The target is a probable gluconokinase from Xenopus tropicalis: MIIVIMGVSGSGKTVVGSQLAKKLGWNFYDADDYHPLENKEKMSQGTPLNDQDRHPWLCELHEIMMREKALGQHVVLACSALKRAYRSTLLTGSTPHWPENYQENDDLSSDTLFVHLHGSLEILSRRLLERKGHFMPRTLLDSQIDTLEPPSAPERFIAIDVDKDISVIVSEIEGEVDRKMMLVKSAQKD

The starting design is a 64-residue minibinder: SRRRRREIRRELEEVIKEFKKFKREFLEDGDDDDIDGLSDEDLETYSDYRDMISWYYIEFPDDD

Computed backbone of the complex, before any changes:
């Protein structure tokens, strides 16, 4: 099973995702660790990425998740995943499917739950300012919120409000994961 | 708009500056590999800055 912790900057994706994975005993991945070297070079020099730069990055994340699934491992991935197209690429890989060897489980849709950590600009700004003093990149954060296409049916998702302590958020996600995925090992009396 | 884009770029430059300052202060060699020793609060700060920079370069094209 795969949990993708998504949301805008300041929503707590990495801290929530890493704590959740530790609590569940699952593997944790941060999408920001897997940018190709060329993309990391552009980012360090202030050069924006284009759509061609993003596609290989999302496909690499997909391949990582496919390998973990093949090993029978469970995964928490922290990834902003703000657009529906990005979430679709994470699930499908955007690689051509060869018909002679096509597998009905080539995409991750049935294995993946998106967890949207959401909050208003005011809440996200407050969370950032409480840790780092006076600088608040308000226009940048507002533009991320404008970029966001919230998950919607038929996507498999839950939405979690971030205006609470991280430990509460993690516990709430764990409870919803148990409910949605029916982690029945503890419920089965063998 | 052009004014909005310039403001986002200015804010990003400040984020990059603050991130470099954070790494010098809280990571012993300024290397991202040493994040295991960060408190939860400092890990959140590190992750927020990195995520803002990543979003700008990944998702903020010239016409969006």

The binder's first helix lies against the target's stretch from F135 to D146. Its second runs past target S9, K13 and R131, reaching H35, R54 and W57. Every structure and binding outcome here comes from computation rather than measurement. Each variant is built on the best design so far, called the template.

## Variant 1

Problem: Predict the effect on complex formation of E to Y at position 41, Y to F at 56 and E to M at 59.

Solution: Complex formation is predicted to be disfavoured. Binder Y41 gains hydrogen bonds to the target backbone, but M59 loses target Y86, and position 56 makes no steady contact either way. New hydrogen bonds do not guarantee progress.

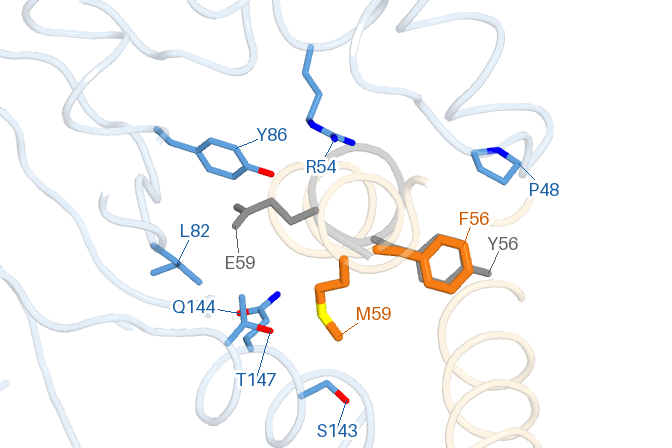
Positions 59 (E to M) and 56 (Y to F), old side chains gray and new orange, with target Y86 and T147 in blue. Throughout, dashed lines are the polar contacts of just the one model drawn; the text goes by what most predictions agree on, which may be fewer bonds.

## Variant 2

Problem: L to M at position 12 and D to L at 48: keep or toss?

Solution: Toss; predicted binding worsens. Binder M12 still touches target L140. Leucine at 48 gives up a salt bridge to target R131 and a hydrogen bond to the G10 backbone, which its new packing probably cannot repay.

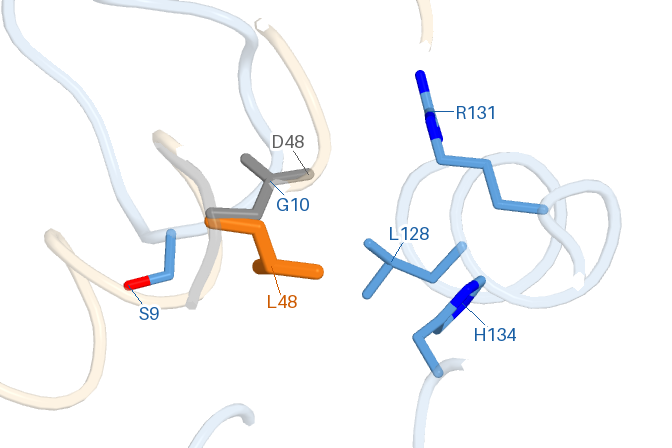
D to L at position 48, with target G10, L128 and R131.

## Variant 3

Problem: Are W to F at position 55, Y to R at 57 and I to F at 58 likely to strengthen binding?

Solution: No, they are predicted to weaken it. Both phenylalanines touch more target residues, but position 57 loses target T47 and P48, and 58 loses its backbone hydrogen bond to target R54. Those losses may outweigh the packing.

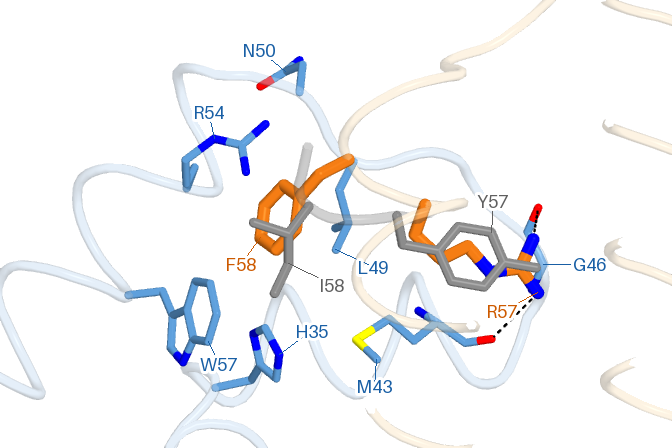
Positions 58 (I to F) and 57 (Y to R), with target M43, L49 and R54.

## Variant 4

Problem: How do I to L at position 8 and S to H at 47 affect complex formation?

Solution: They are predicted to leave it about the same, so the template stays. Binder L8 adds target S143 and H47 hydrogen-bonds to target D30, perhaps offset by packing lost elsewhere on target L140.

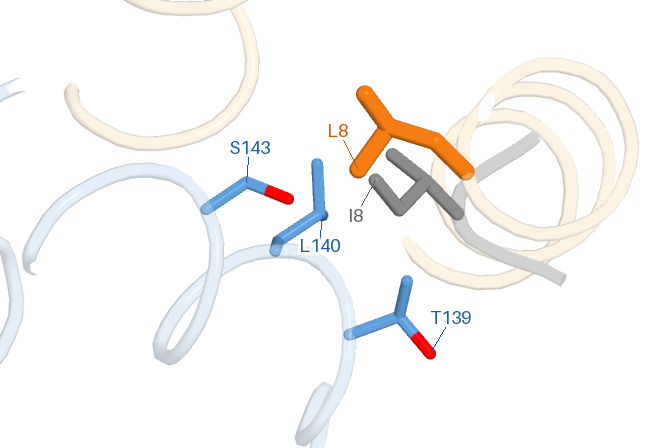
I to L at position 8, with target T139, L140 and S143.

## Variant 5

Problem: M to F at position 52 and E to D at 59: keep or toss?

Solution: Toss; modelled binding worsens. Binder F52 extends to target L141 and Q144, and D59 hydrogen-bonds to target Y86. Apart from binder D51 losing its bond to target S9, the contacts offer little explanation.

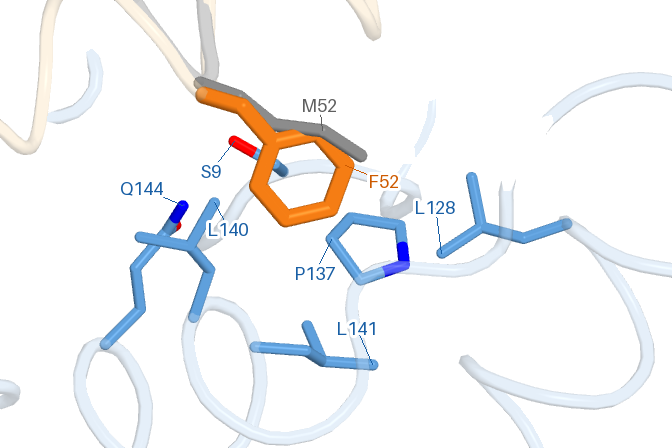
M to F at position 52, with target L128, L141 and Q144.

## Variant 6

Problem: Should E to D at position 14, S to V at 54 and E to L at 59 strengthen binding?

Solution: No, weaker binding is predicted. Binder D14 keeps target F135, but valine lacks the hydroxyl that bonded to target D32, and binder L59 trades target Y86 for T147. Either loss could matter.

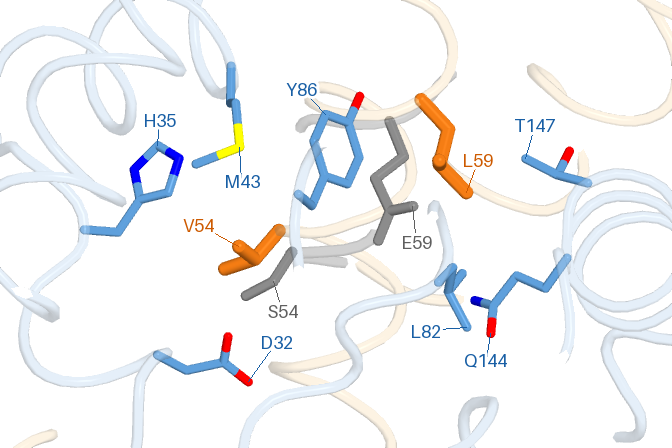
Positions 59 (E to L) and 54 (S to V), with target D32, Y86 and T147.

## Variant 7

Problem: Predict the outcome of E to D at position 11, E to R at 14 and E to F at 59.

Solution: The complex is predicted to be disfavoured, and the binder shifts. Its E11 hydrogen-bonds to the backbone of target R138, T139 and L140, which the shorter aspartate apparently cannot reach. Binder R14 keeps target F135, while F59 finds no lasting partner.

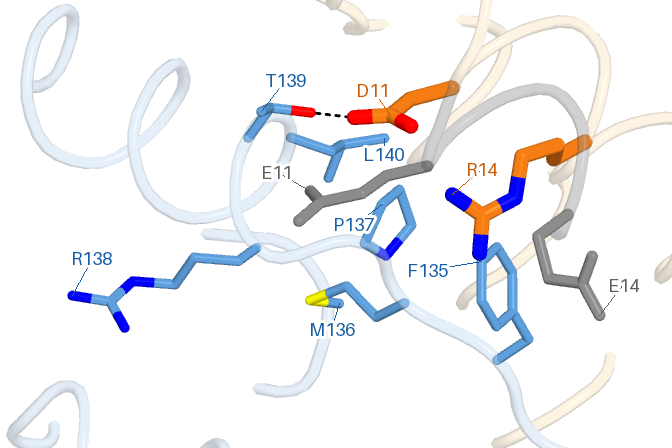
Positions 11 (E to D) and 14 (E to R), with target F135 through L140.

## Variant 8

Problem: M to R at position 52 and W to Y at 55: keep or toss?

Solution: Toss; predicted binding is far worse. No reliable arrangement emerges, so the new contacts are unknown. Binder M52 sits among target L128, P137 and L140, a greasy patch that plausibly rejects a charge.

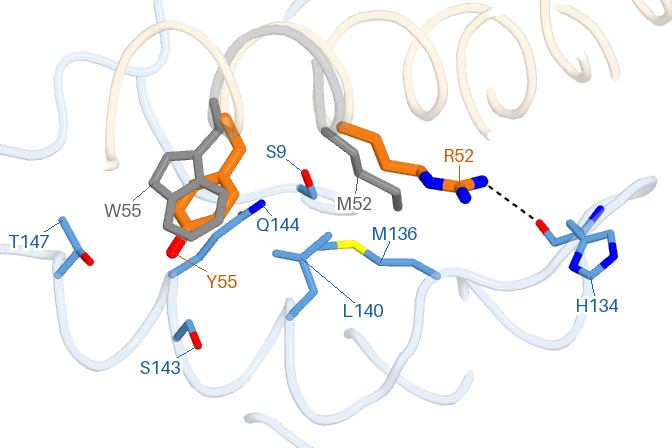
Positions 55 (W to Y) and 52 (M to R), with target S9, L140 and Q144.

## Variant 9

Problem: Are M to F at position 52, S to Y at 54 and W to I at 55 likely to strengthen binding?

Solution: Yes, stronger binding is predicted, and this becomes the template. Binder F52 adds target L141 and Q144, Y54 exchanges a hydrogen bond for packing against target D32, H35 and M43, and I55 meets target S80 and Q144. Since F52 also appears in the weaker variant 5, it may need these neighbours, perhaps using room the tryptophan vacates.

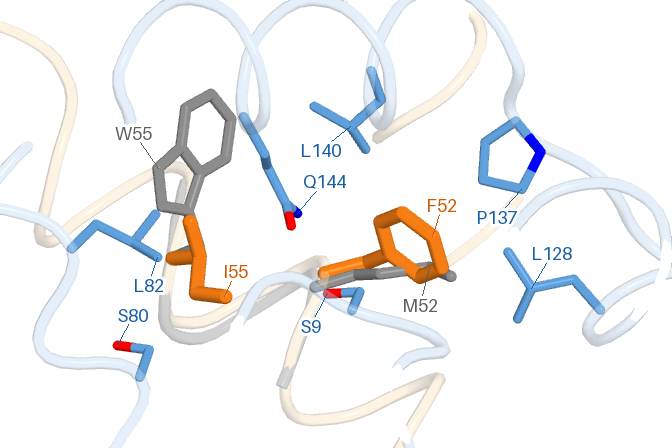
Positions 52 (M to F) and 55 (W to I), with target S80, L128 and Q144.

## Variant 10

Problem: How does the complex fare with Y to F at position 57, I to R at 58 and E to F at 59?

Solution: Its formation is predicted to be disfavoured. Position 57 loses its backbone pairing with target L49, and 58 leaves target H35 while bonding to S80. Arginine beside target R54 may also bring repulsion.

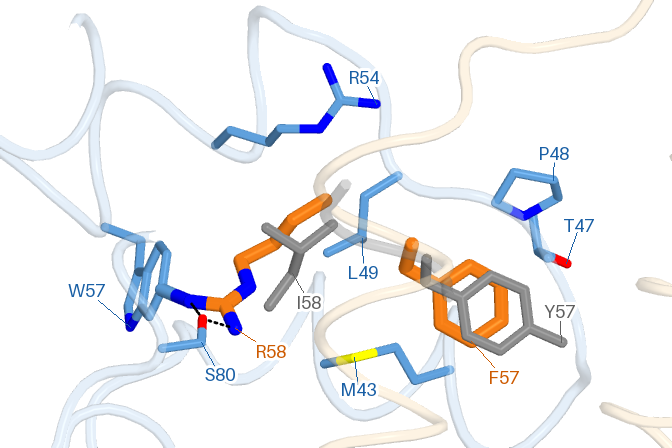
Positions 58 (I to R) and 57 (Y to F), with target L49, R54 and S80.

## Variant 11

Problem: I to L at position 8, I to Y at 58 and P to K at 61: keep or toss?

Solution: Keep; predicted binding improves, and all three join the template. Binder Y58 still rests against target H35, R54 and W57, and adds hydrogen bonds to H35 and N39. A ring with a polar tip seems the likeliest contributor, since binder L8 keeps the same partners and K61 only grazes target K83.

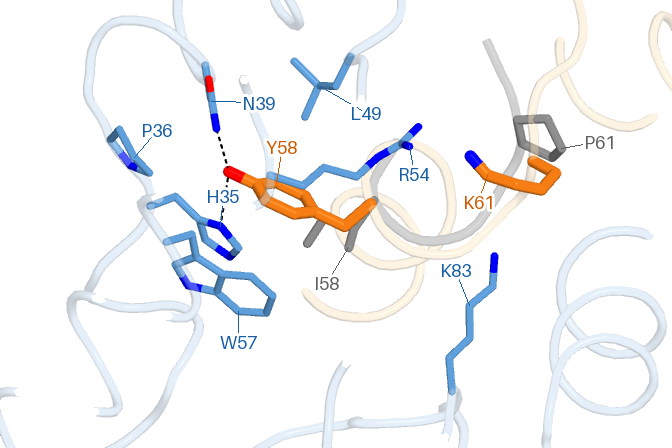
Positions 58 (I to Y) and 61 (P to K), with target H35, N39 and K83.

## Variant 12

Problem: Are K to R at position 23 and F to Y at 60 likely to strengthen binding?

Solution: No, the prediction is roughly neutral, and neither is kept. Binder R23 has no steady target contact. Binder Y60 hydrogen-bonds to target S143, Q144 and T147 but leaves L140, possibly an even trade.

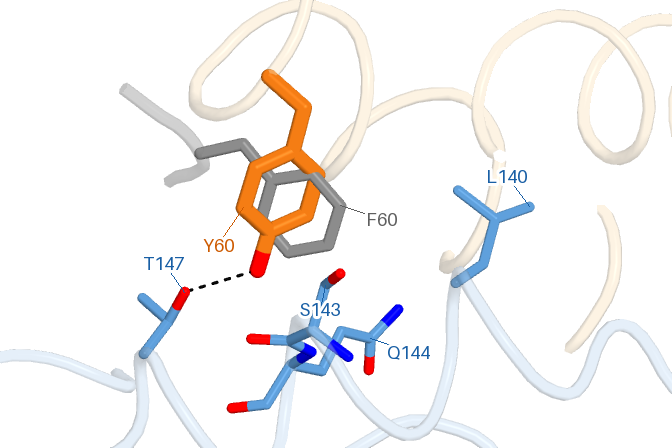
F to Y at position 60, with target L140, S143, Q144 and T147.

## Variant 13

Problem: Predict the outcome of E to I at position 7 and F to Y at 60.

Solution: Complex formation is predicted to be favoured, and both enter the template. Binder Y60 bonds as in variant 12, which points to position 7 as the difference. Isoleucine touches target T139 just as glutamate did, perhaps at less cost in shedding water.

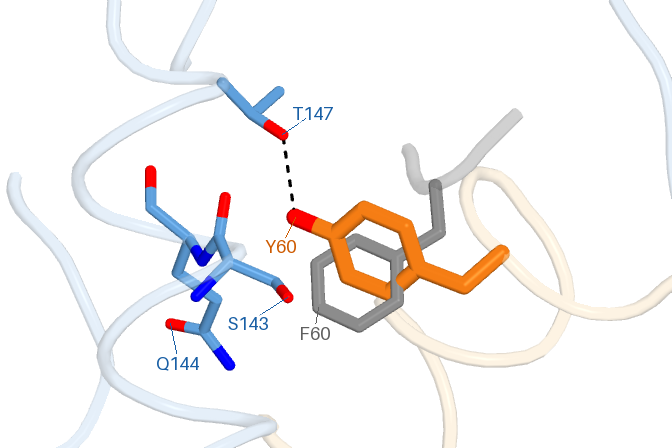
F to Y at position 60, the old binder overlaid on the new pose, with target S143, Q144 and T147.

## Variant 14

Problem: E to N at position 11, R to E at 50 and E to R at 59: keep or toss?

Solution: Toss; predicted binding falls sharply, with no dependable placement. In the template, binder R50 pairs with target D30 and D33, and binder E59 with target R54 and K83. Reversing both charges probably creates repulsion, while asparagine at 11 may miss the target backbone.

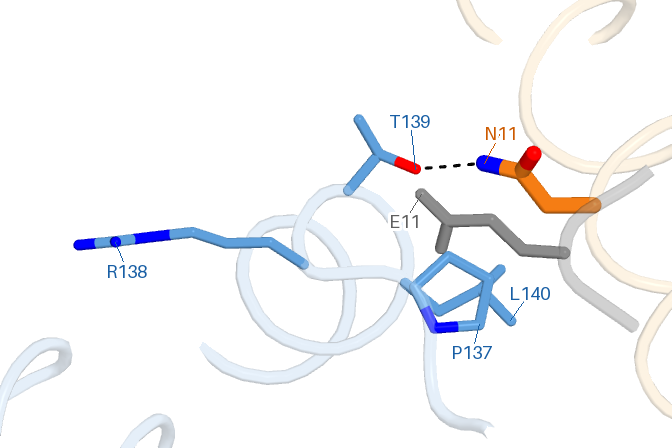
E to N at position 11, with target P137 through L140.

## Variant 15

Problem: Should E to D at position 11, E to K at 41 and Y to R at 54 strengthen binding?

Solution: No, much weaker binding is predicted. Position 54 gains a salt bridge to target D32 but leaves M43, and 41 loses its faint contacts. Binder D11 again drops the bonds to the target backbone, suggesting that length matters there.

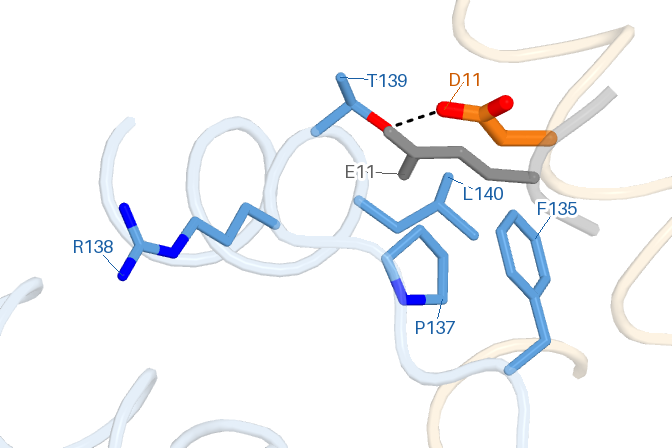
E to D at position 11, with target F135, T139 and L140.

## Variant 16

Problem: What do F to L at position 52 and I to E at 55 do to complex formation?

Solution: It is predicted to be strongly disfavoured. The smaller leucine loses target L128, L141 and Q144. Binder E55 bonds to target S80 but brings a charge against L140. Both plausibly spoil the nonpolar centre of the interface.

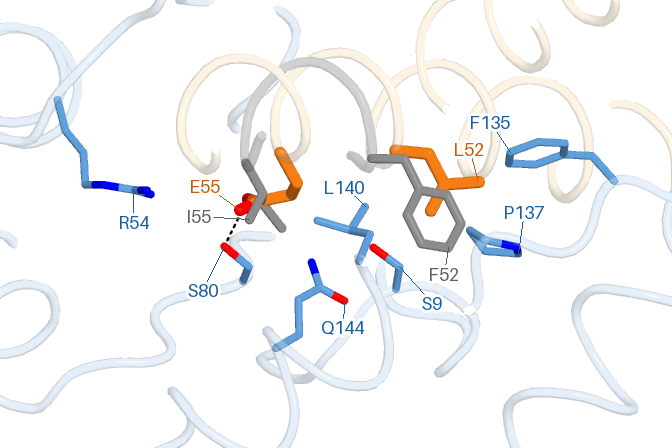
Positions 52 (F to L) and 55 (I to E), with target S80, L140 and Q144.

## Variant 17

Problem: L to N at position 8 and D to N at 48: keep or toss?

Solution: Toss; computed binding worsens. Binder N8 gains hydrogen bonds but leaves target T139. Binder N48 keeps the bond to target G10 yet loses the R131 salt bridge, hinting, like variant 2, that the charge counts.

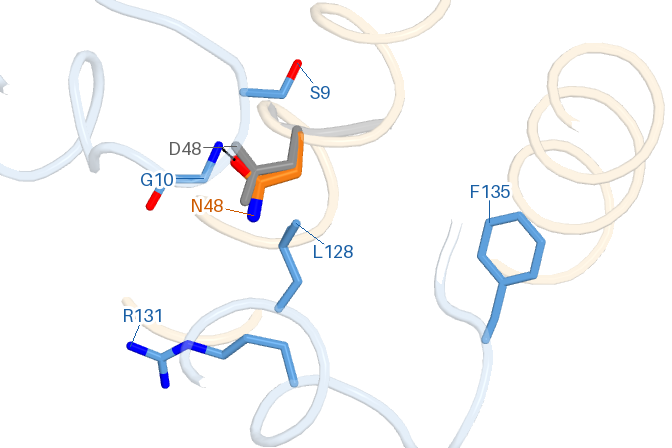
D to N at position 48, with target G10, L128 and R131.

## What the target wants

The best design is variant 13, predicted to bind far better than the start: SRRRRRILRRELEEVIKEFKKFKREFLEDGDDDDIDGLSDEDLETYSDYRDFIYIYYYEYKDDD

It carries the replacements I7, L8, F52, Y54, I55, Y58, Y60 and K61.

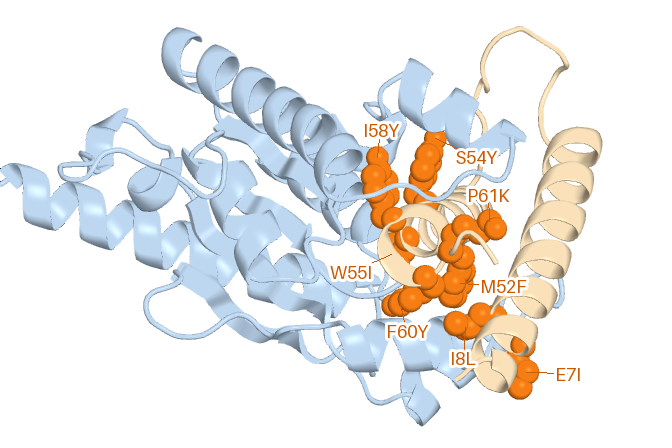
The final complex, target pale blue and binder pale orange, with replaced side chains as orange spheres.

Because replacements come in groups, individual roles are inferred. The predictions favour a nonpolar centre, with binder F52 against target L128, P137 and L140, accompanied by binder I55 and Y54. They also favour tyrosine at 58, which both packs and hydrogen-bonds, and nonpolar side chains at 7 and 8 beside target T139.

Around that centre, they favour keeping the binder's original charges: E11 reaching the backbone of target T139 and L140, D48 pairing with target R131, R50 facing target D30 and D33, and E59 beside target R54, K83 and Y86. Designs fare worse in prediction when they shorten 11, neutralise 48, reverse the charge at 50, replace 59, or put a charge at 52 or 55.